# An antibody Fv against an immunity protein 40 domain

The binder covers an acidic surface of strands and loops, with hydrophobic patches among the charges and helices at the rim. That surface belongs to an immunity protein 40 domain-containing protein from Gammaproteobacteria, of which our sequence may be one domain. All structures and binding effects here are computed, and none has been tested experimentally.

Target: MTEADLISLFNDKGVFCGSEFIVNRAYCGDFLQASKSAGFAVIGIEGFYLLKDGSLKPNLDEIADFSDIEDVNNFGEYIEACFKAANRFVVNMNSNGESDGYCFTLTDLES

Starting Fv: VH: QVQLKQSGPGLVQPSQSLSITCTVSGFSFNYNDIHWVRQSPGKGLEWLGVILLSGITNYNTPFTSRLSINKDNSKSQVFFKMNSLQSNDTAIYYCARRGSGPDQGLAYWGQGTLVTVSA VL: DILLTQSPVILSVSPGERVSFSCRASQSIGNKLHWYQQRTNGSPRLLIKYASTLMDGIPSRFSGSGSGTDFTLSINSVESEDIADYYCQQDTPGTVTFGAGTKLELK

The predicted pose of the binder on its target:
């Protein structure tokens, strides 16, 4: 499954801004699970407000970077470590966040 | 260890463009959100803008017309360009990155590039 | 835009004294305030994130407190290596703002 295939499963659950897909806050947990199941490591999550004119404004309070996670022996462990950190972030944002949606940065073994 | 290394010219003629490259190292996967901050005696520390992991940029309002930030993830490089420099743009220019996870503070800073705009 | 006002402009103290740096925000920013140290010819160094969380490698004599609009950085016993400028910074949505700084010097 490619990243494009993964995003297509969420077509009605987010918006594009240029080439970037922003997942609606209500579906970020589902998107995170689907990303892991498709073999992607989630290395970053970035929050955005969707403005009335359709443009995006970054929410600098709701940005996380997991790309520097260490002490893993293989990519499968890296996927799992990133998922655990990302899941804690998403659960917290579902309860306490203000962003309208989130951009997920993914990587795979072939990237 | 995470390092940000800056390169670019230090002396710029009036009305010319400034270009600085920030190279990030010390990660297994080199994806970077990079902030740019300058420091001058008259204005202190001044945030210029950011390029996010996604490549989306956000510029401080006074600089939107002359600032361009781009990146090359395969080289772990971020490219800062500012046009139409004048003498009051003389400053030390820094690239900076936040820490791991949901960290909001700018934990990693480049060494700075002193930019002098000749009179 | 949120304004950060640091006071005083200069702190002059003797070695071993306790000092406090003030940062006031023009509107509430919760705990989303960060403190930096900058020595002469050095880059800024993150000391404290989220008002009170001490960064790894920062001496325990440094501490931060406050929330809302009033924030304080403290050094409980100043050492000569603490001579530097100190800045507060906020990053509530969409912008990053720094205070003008407080210079710490020894008498």
């Amino acid at each position: 499954m490619t990243e494009a295939d993964l995003i297509s499963l969420f077509n009605d659950k987010g918006v594009f801004c240029g080439s970037e897909f922003i997942v609606n806050r209500a579906y970020c947990g589902d998107f995170l699970q689907a990303s892991k199941s498709a073999g992607f490591a989630v290395i970053g999550i970035e929050g955005f407000y969707l403005l009335k004119d359709g443009s995006l404004k970054p929410n600098l309070d709701e940005i996380a970077d997991f790309s520097d996670i260490e002490d893993v022996n293989n990519f499968g462990e890296y996927i799992e470590a990133c998922f655990k950190a990302a899941n804690r972030f998403v659960v917290n944002m579902n309860s306490n966040g203000e962003s309208d949606g989130y951009c997920f940065t993914l990587t795979d073994l072939e990237s | 260890q995470v390092q940000l290394k800056q390169s670019g010219p230090g002396l710029v003629q009036p009305s010319q463009s400034l270009s600085i490259t920030c190279t990030v190292s010390g990660f297994s996967f080199n994806y970077n959100d990079i902030h740019w901050v300058r420091q001058s005696p008259g204005k202190g520390l001044e945030w210029l803008g950011v390029i996010l992991l996604s490549g989306i940029t956000n510029y401080n309002t006074p600089f939107t017309s002359r600032l361009s930030i781009n990146k090359d993830n395969s080289k772990s490089q971020v490219f800062f360009k500012m046009n139409s420099l004048q003498s009051n743009d003389t400053a030390i220019y820094y690239c900076a990155r936040r820490g791991s996870g949901p960290d909001q503070g700018l934990a990693y800073w480049g060494q700075g590039t002193l930019v002098t705009v000749s009179a | 835009d949120i304004l950060l006002t640091q006071s005083p402009v200069i702190l002059s103290v003797s070695p071993g004294e306790r000092v406090s740096f003030s940062c006031r925000a023009s509107q509430s920013i919760g705990n989303k305030l960060h403190w930096y140290q900058q020595r002469t010819n050095g880059s800024p160094r993150l000391l404290i994130k989220y008002a009170s969380t001490l960064m790894d490698g920062i001496p325990s004599r440094f501490s931060g407190s406050g929330s809302g609009t009033d924030f304080t950085l403290s050094i409980n016993s100043v050492e000569s290596e603490d001579i530097a400028d100190y800045y507060c910074q906020q990053d509530t949505p969409g912008t990053v703002t720094f205070g003008a700084g407080t210079k710490l010097e020894l008498k």

Binder residues carry H: for the heavy chain or L: for the light chain, and unprefixed residues are the target's. Numbering is sequential along each chain. Each design is compared with the working design, the best so far.

## The heavy-chain loops and the acidic face

For H:Ser54 to Asn, the predicted binding outlook is strongly negative. The serine, in CDR-H2, rests against Glu20 and hydrogen-bonds to Glu46, with backbone bonding as well. Asparagine can also donate hydrogen bonds but may be too long here, though the variant gives no reliable pose to check.

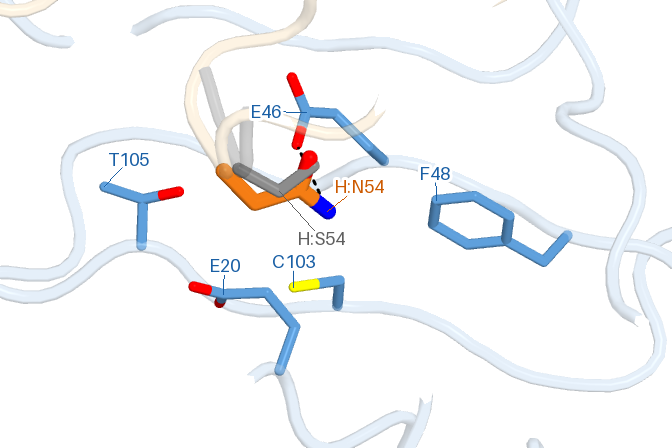
H:Ser54 to Asn near Glu20 and Glu46, with the old side chain gray, the new one orange and target residues blue. In every panel, a dashed line is a polar contact in that particular model; some don't hold up in repeat predictions, and the text doesn't count them.

The next design combines H:Gly101 to Leu, L:Lys32 to Met and L:Gly94 to Phe, and its predicted grip loosens. H:Gly101 pairs backbone to backbone with Asp65, L:Lys32 forms a salt bridge with Asp61, and L:Gly94 only grazes the target. Added bulk or lost charge could be responsible, but the placement is uncertain and the three effects cannot be separated.

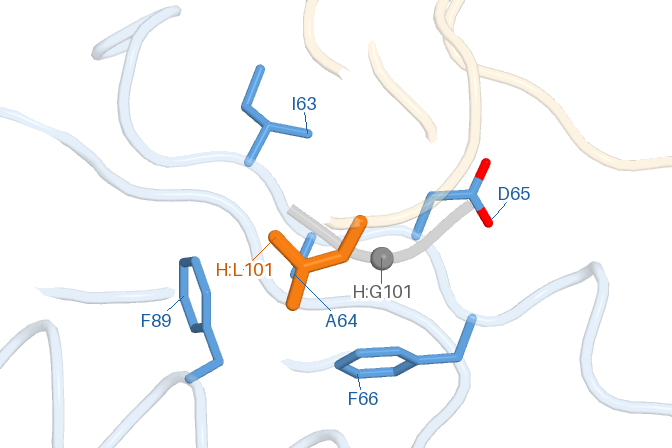
H:Gly101 to Leu beside Ile63, Ala64 and Asp65.

With H:Arg98 to Lys, the binder is expected to bind far less tightly. This CDR-H3 arginine lies against Ile63. The lysine variant cannot be placed with confidence, but since it keeps the charge, I suspect arginine's reach or flat guanidinium group matters.

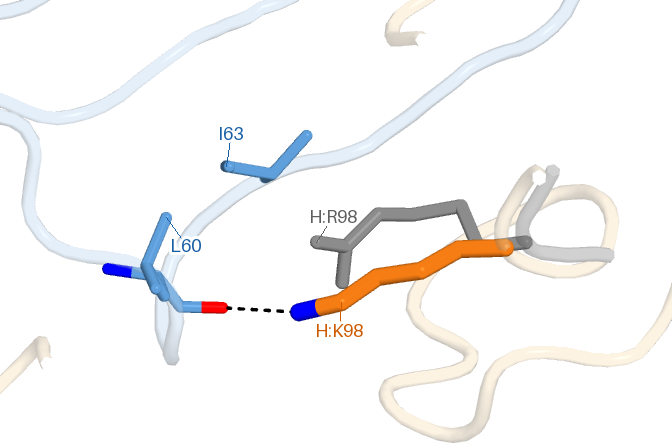
H:Arg98 to Lys near Leu60 and Ile63.

I read the prediction for H:Arg98 to Asp as a large loss too. Again no dependable pose emerges. Aspartate is probably too short to cover Ile63, and it brings negative charge to an acidic surface.

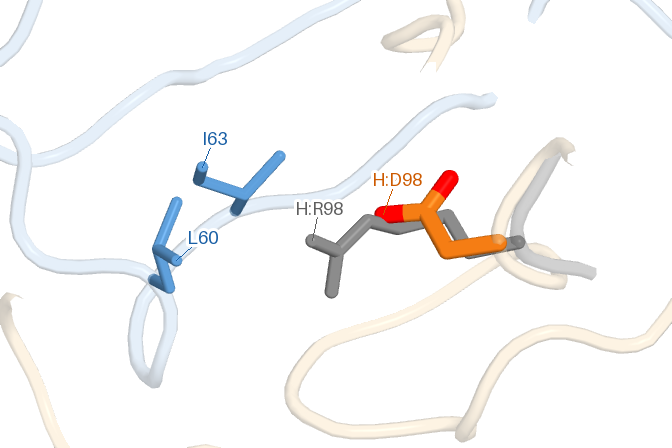
H:Arg98 to Asp, laid onto the earlier pose, near Leu60 and Ile63.

The H:Arg97 to Gln variant seems to have lower predicted affinity than the working design. The arginine makes a salt bridge with Asp65, which neutral glutamine cannot reproduce. That is a plausible cause, although the new arrangement is unresolved.

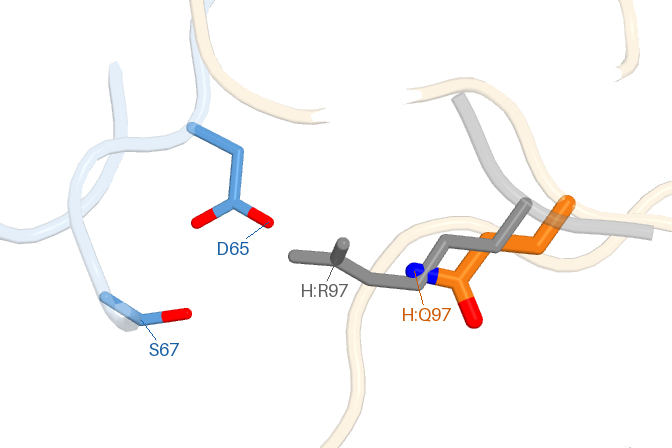
H:Arg97 to Gln near Asp65 and Ser67.

For H:Phe29 to Leu, computed binding strength shrinks. In CDR-H1, the phenylalanine nestles against Phe75 and the helical Tyr78. Leucine may not reach far enough, but there is no trustworthy pose to confirm it.

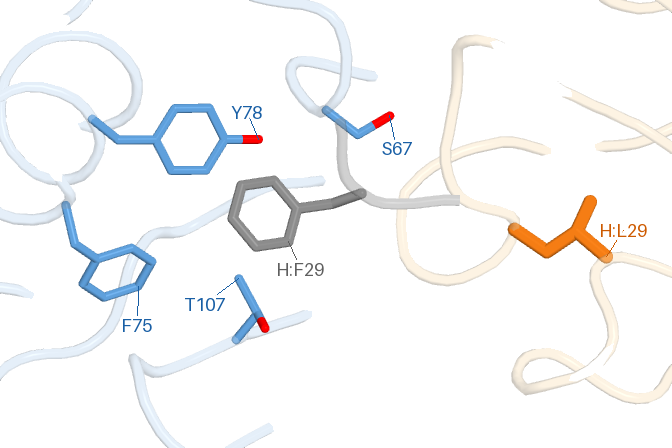
H:Phe29 to Leu, laid onto the earlier pose, near Phe75 and Tyr78.

The modelled outlook for H:Leu52 to Tyr is very poor. The leucine sits among Glu46, Phe48 and Pro58. The variant's placement is uncertain, and my guess is that a rigid ring crowds this site.

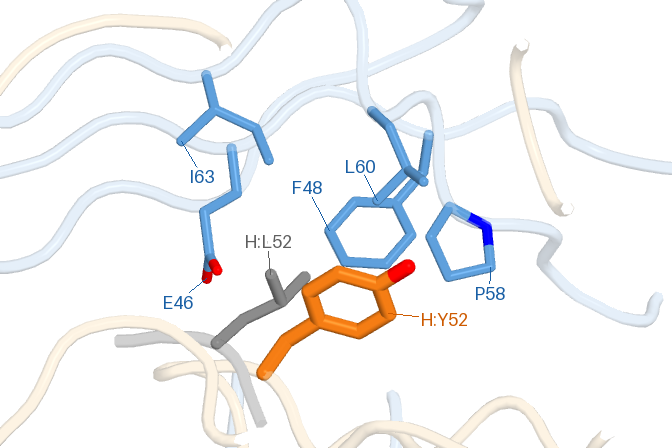
H:Leu52 to Tyr among Glu46, Phe48 and Pro58.

Changing H:Ser54 to Tyr loosens the predicted grip sharply. As with asparagine, no convincing pose appears, suggesting that the bonds to Glu46 depend on a small side chain. The starting Fv remains the working design.

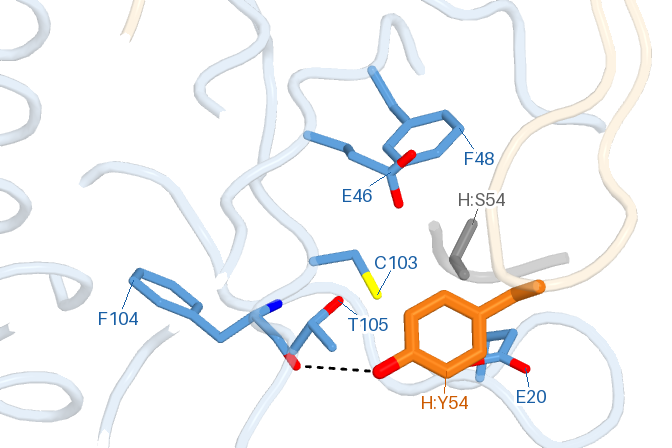
H:Ser54 to Tyr near Glu20, Glu46 and Phe48.

## Around Asp68 and back to CDR-H2

With H:Ser100 to Phe, the binder is expected to bind far more tightly. The CDR-H3 serine hydrogen-bonds to Asp68, whereas the ring lies across both Asp65 and Asp68. Nearby, H:Phe29 picks up Ser67 and H:Phe27 leaves Asp68. Covering more surface apparently outweighs one hydrogen bond, even over acidic residues. This becomes the working design.

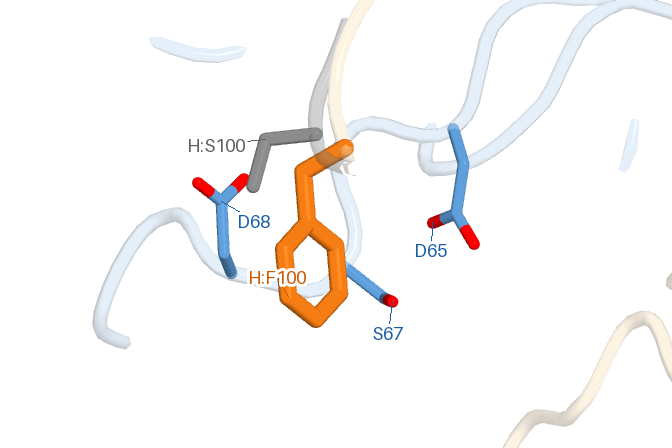
H:Ser100 to Phe beside Asp65, Ser67 and Asp68.

As I see the prediction, H:Ser28 to Pro makes little difference. The serine merely brushes Ser67, Ile69 and Glu70. Proline settles against Glu70, and H:Arg97 gains a hydrogen bond to Ser67, but these contacts bring no clear benefit and the mutation is not kept.

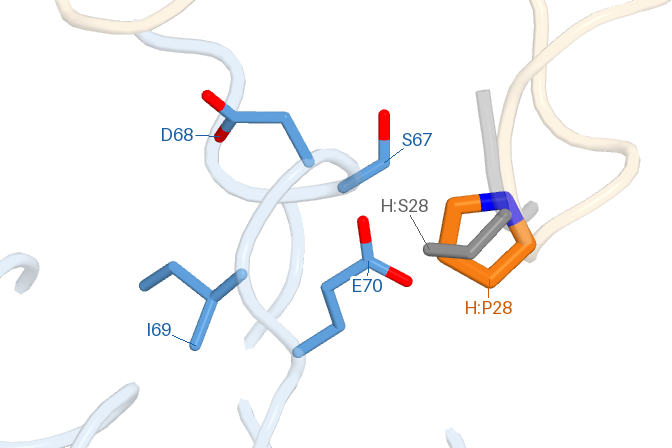
H:Ser28 to Pro near Ser67, Ile69 and Glu70.

H:Ser54 to Tyr, now alongside H:Phe100, gives much lower predicted affinity. This time a pose is available: tyrosine still touches Glu20, but the hydrogen bonds to Glu46 are gone. H:Leu53 also loses its backbone bond to Glu46 and its contact with Asp65, while CDR-H1 shifts its contacts. I infer that the bulk unseats CDR-H2.

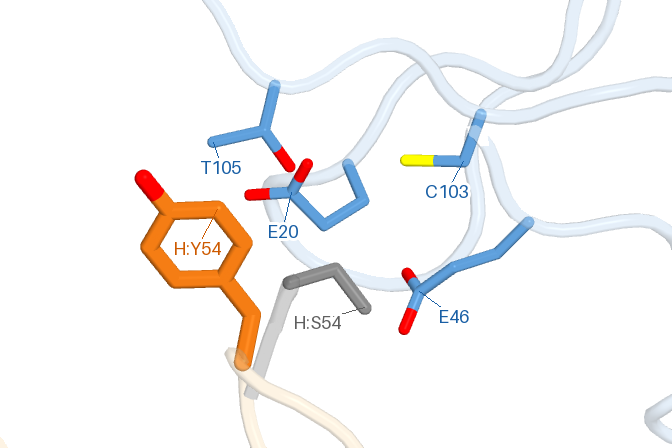
H:Ser54 to Tyr near Glu20, Glu46 and Thr105.

For H:Val50 to Gly, computed binding strength holds about level. The valine scarcely reaches Leu60 and glycine makes no steady contact, so there is probably little to lose. H:Asp33 comes close to the like-charged Glu46 and H:Gln104 stops packing against Asp61, without evident net cost. The valine stays.

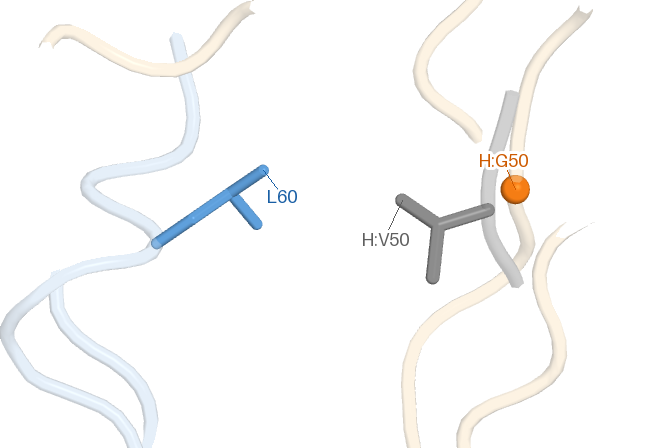
H:Val50 to Gly near Leu60.

The predicted outlook for H:Phe100 to Leu is strongly negative. Leucine keeps the contact with Asp68 but not with Asp65. Hydrophobicity alone seems insufficient, and the broad, flat ring may be what counts.

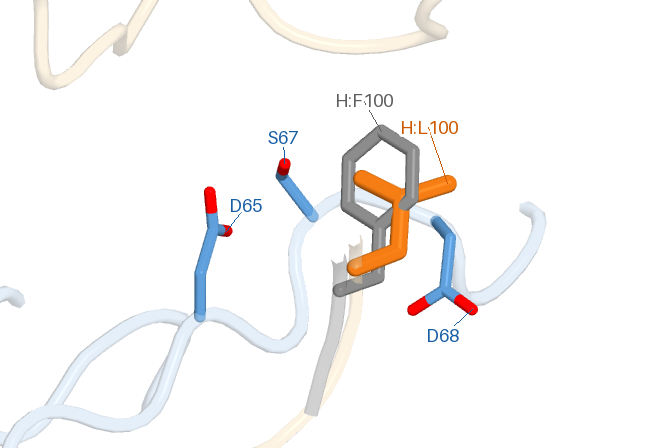
H:Phe100 to Leu beside Asp65 and Asp68.

Combining H:Phe100 to Tyr, H:Gly101 to Ala and L:Lys32 to Leu greatly weakens the modelled grip. These add a hydroxyl to the ring over Asp68, put a methyl where the backbone pairs with Asp65, and remove the charge facing Asp61. No reliable pose results, and no single mutation can be blamed. Both combinations that alter H:Gly101 and L:Lys32 fare poorly, however.

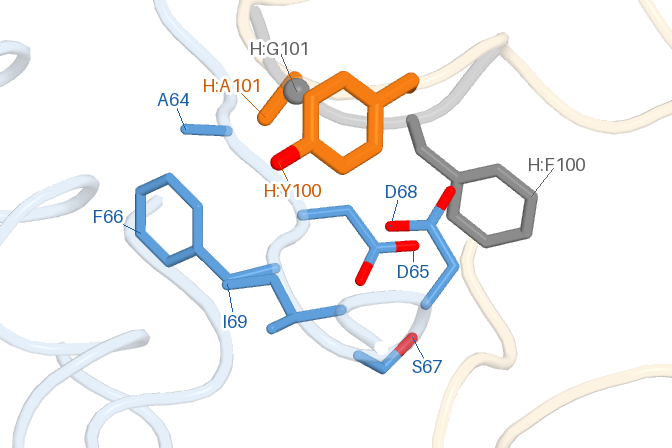
H:Phe100 to Tyr and H:Gly101 to Ala along the stretch from Ala64 to Ile69.

## CDR-L3 and the helical rim

With L:Asp91 to Asn, the binder is expected to bind more tightly. The CDR-L3 aspartate sits close to Asp61, like charge against like. Asparagine instead hydrogen-bonds to Asp61 and to the backbone of Leu60, and packs against Leu60. A nearly identical shape appears to turn repulsion into attraction, and the mutation joins the working design.

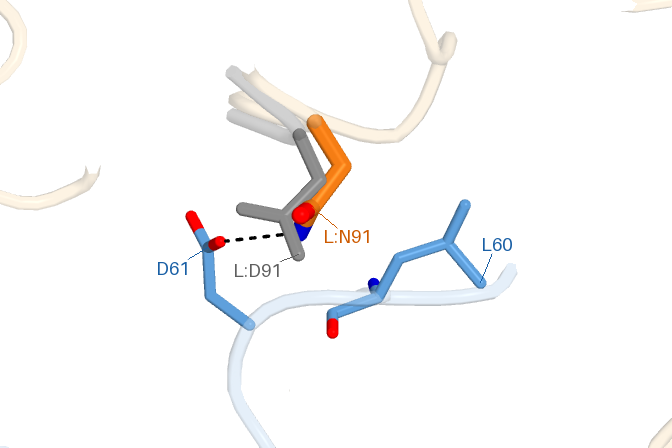
L:Asp91 to Asn beside Leu60 and Asp61.

Taken together, H:Phe29 to Arg, H:Pro102 to Thr and L:Gly94 to Ser are to my eye a predicted gain. Arginine keeps the phenylalanine's contacts with Ser67 and Tyr78, adding a salt bridge to Asp71 and a hydrogen bond to Tyr78. Threonine retains the proline's contact with Phe89 and adds Ala64. Where glycine hardly met the target, serine rests on Lys57 and bonds to the Pro58 backbone.

Neighbouring L:Thr92 gains contact with Asp61, and L:Pro93 packs against Tyr49 and pairs with the Leu60 backbone. H:Phe100 leaves Asp65, so that contact alone is unlikely to explain the ring's value. All three mutations are carried forward, though none can be credited individually.

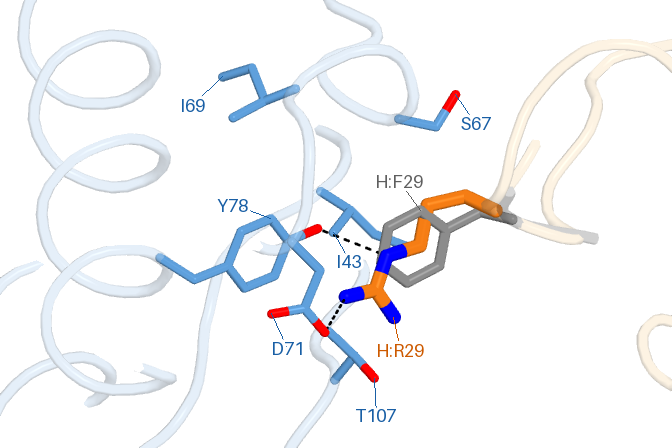
H:Phe29 to Arg near Ser67, Asp71 and Tyr78.

## What the target wants

The best design overall carries H:Arg29, H:Phe100, H:Thr102, L:Asn91 and L:Ser94. It is predicted to bind far better than the starting Fv, with a confidently modelled interface.

Final Fv: VH: QVQLKQSGPGLVQPSQSLSITCTVSGFSRNYNDIHWVRQSPGKGLEWLGVILLSGITNYNTPFTSRLSINKDNSKSQVFFKMNSLQSNDTAIYYCARRGFGTDQGLAYWGQGTLVTVSA VL: DILLTQSPVILSVSPGERVSFSCRASQSIGNKLHWYQQRTNGSPRLLIKYASTLMDGIPSRFSGSGSGTDFTLSINSVESEDIADYYCQQNTPSTVTFGAGTKLELK

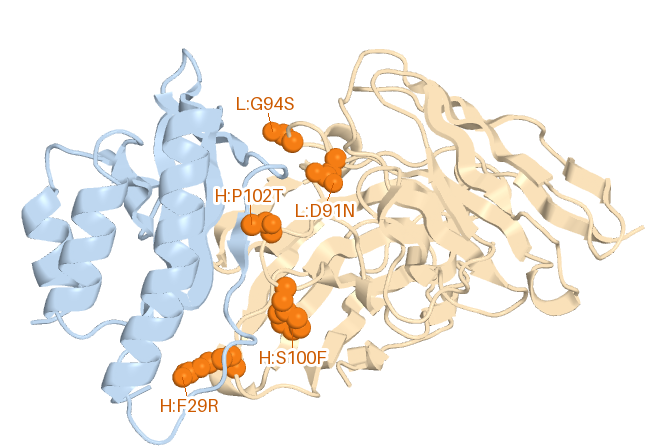
The final complex, with the target pale blue, the binder pale orange and the changed side chains as orange spheres.

The predictions favor meeting this acidic surface with positive charges and hydrogen-bond donors: H:Arg97 at Asp65, L:Asn91 and probably L:Lys32 at Asp61, and the small H:Ser54 at Glu46. Shape matters as well, with H:Leu52 against Phe48 and Pro58, H:Arg98 along Ile63, and H:Phe100 over Asp68. H:Gly101 seems worth keeping where the backbones pair. H:Arg29, H:Thr102 and L:Ser94 are supported only as a set, while H:Ser28 and H:Val50 tolerate the mutations tried.

The models argue against enlarging H:Ser54 or H:Leu52, neutralizing H:Arg97, and placing a carboxylate beside Asp61. They also discourage some swaps that look conservative, namely lysine for H:Arg98 and leucine for H:Phe29 or H:Phe100.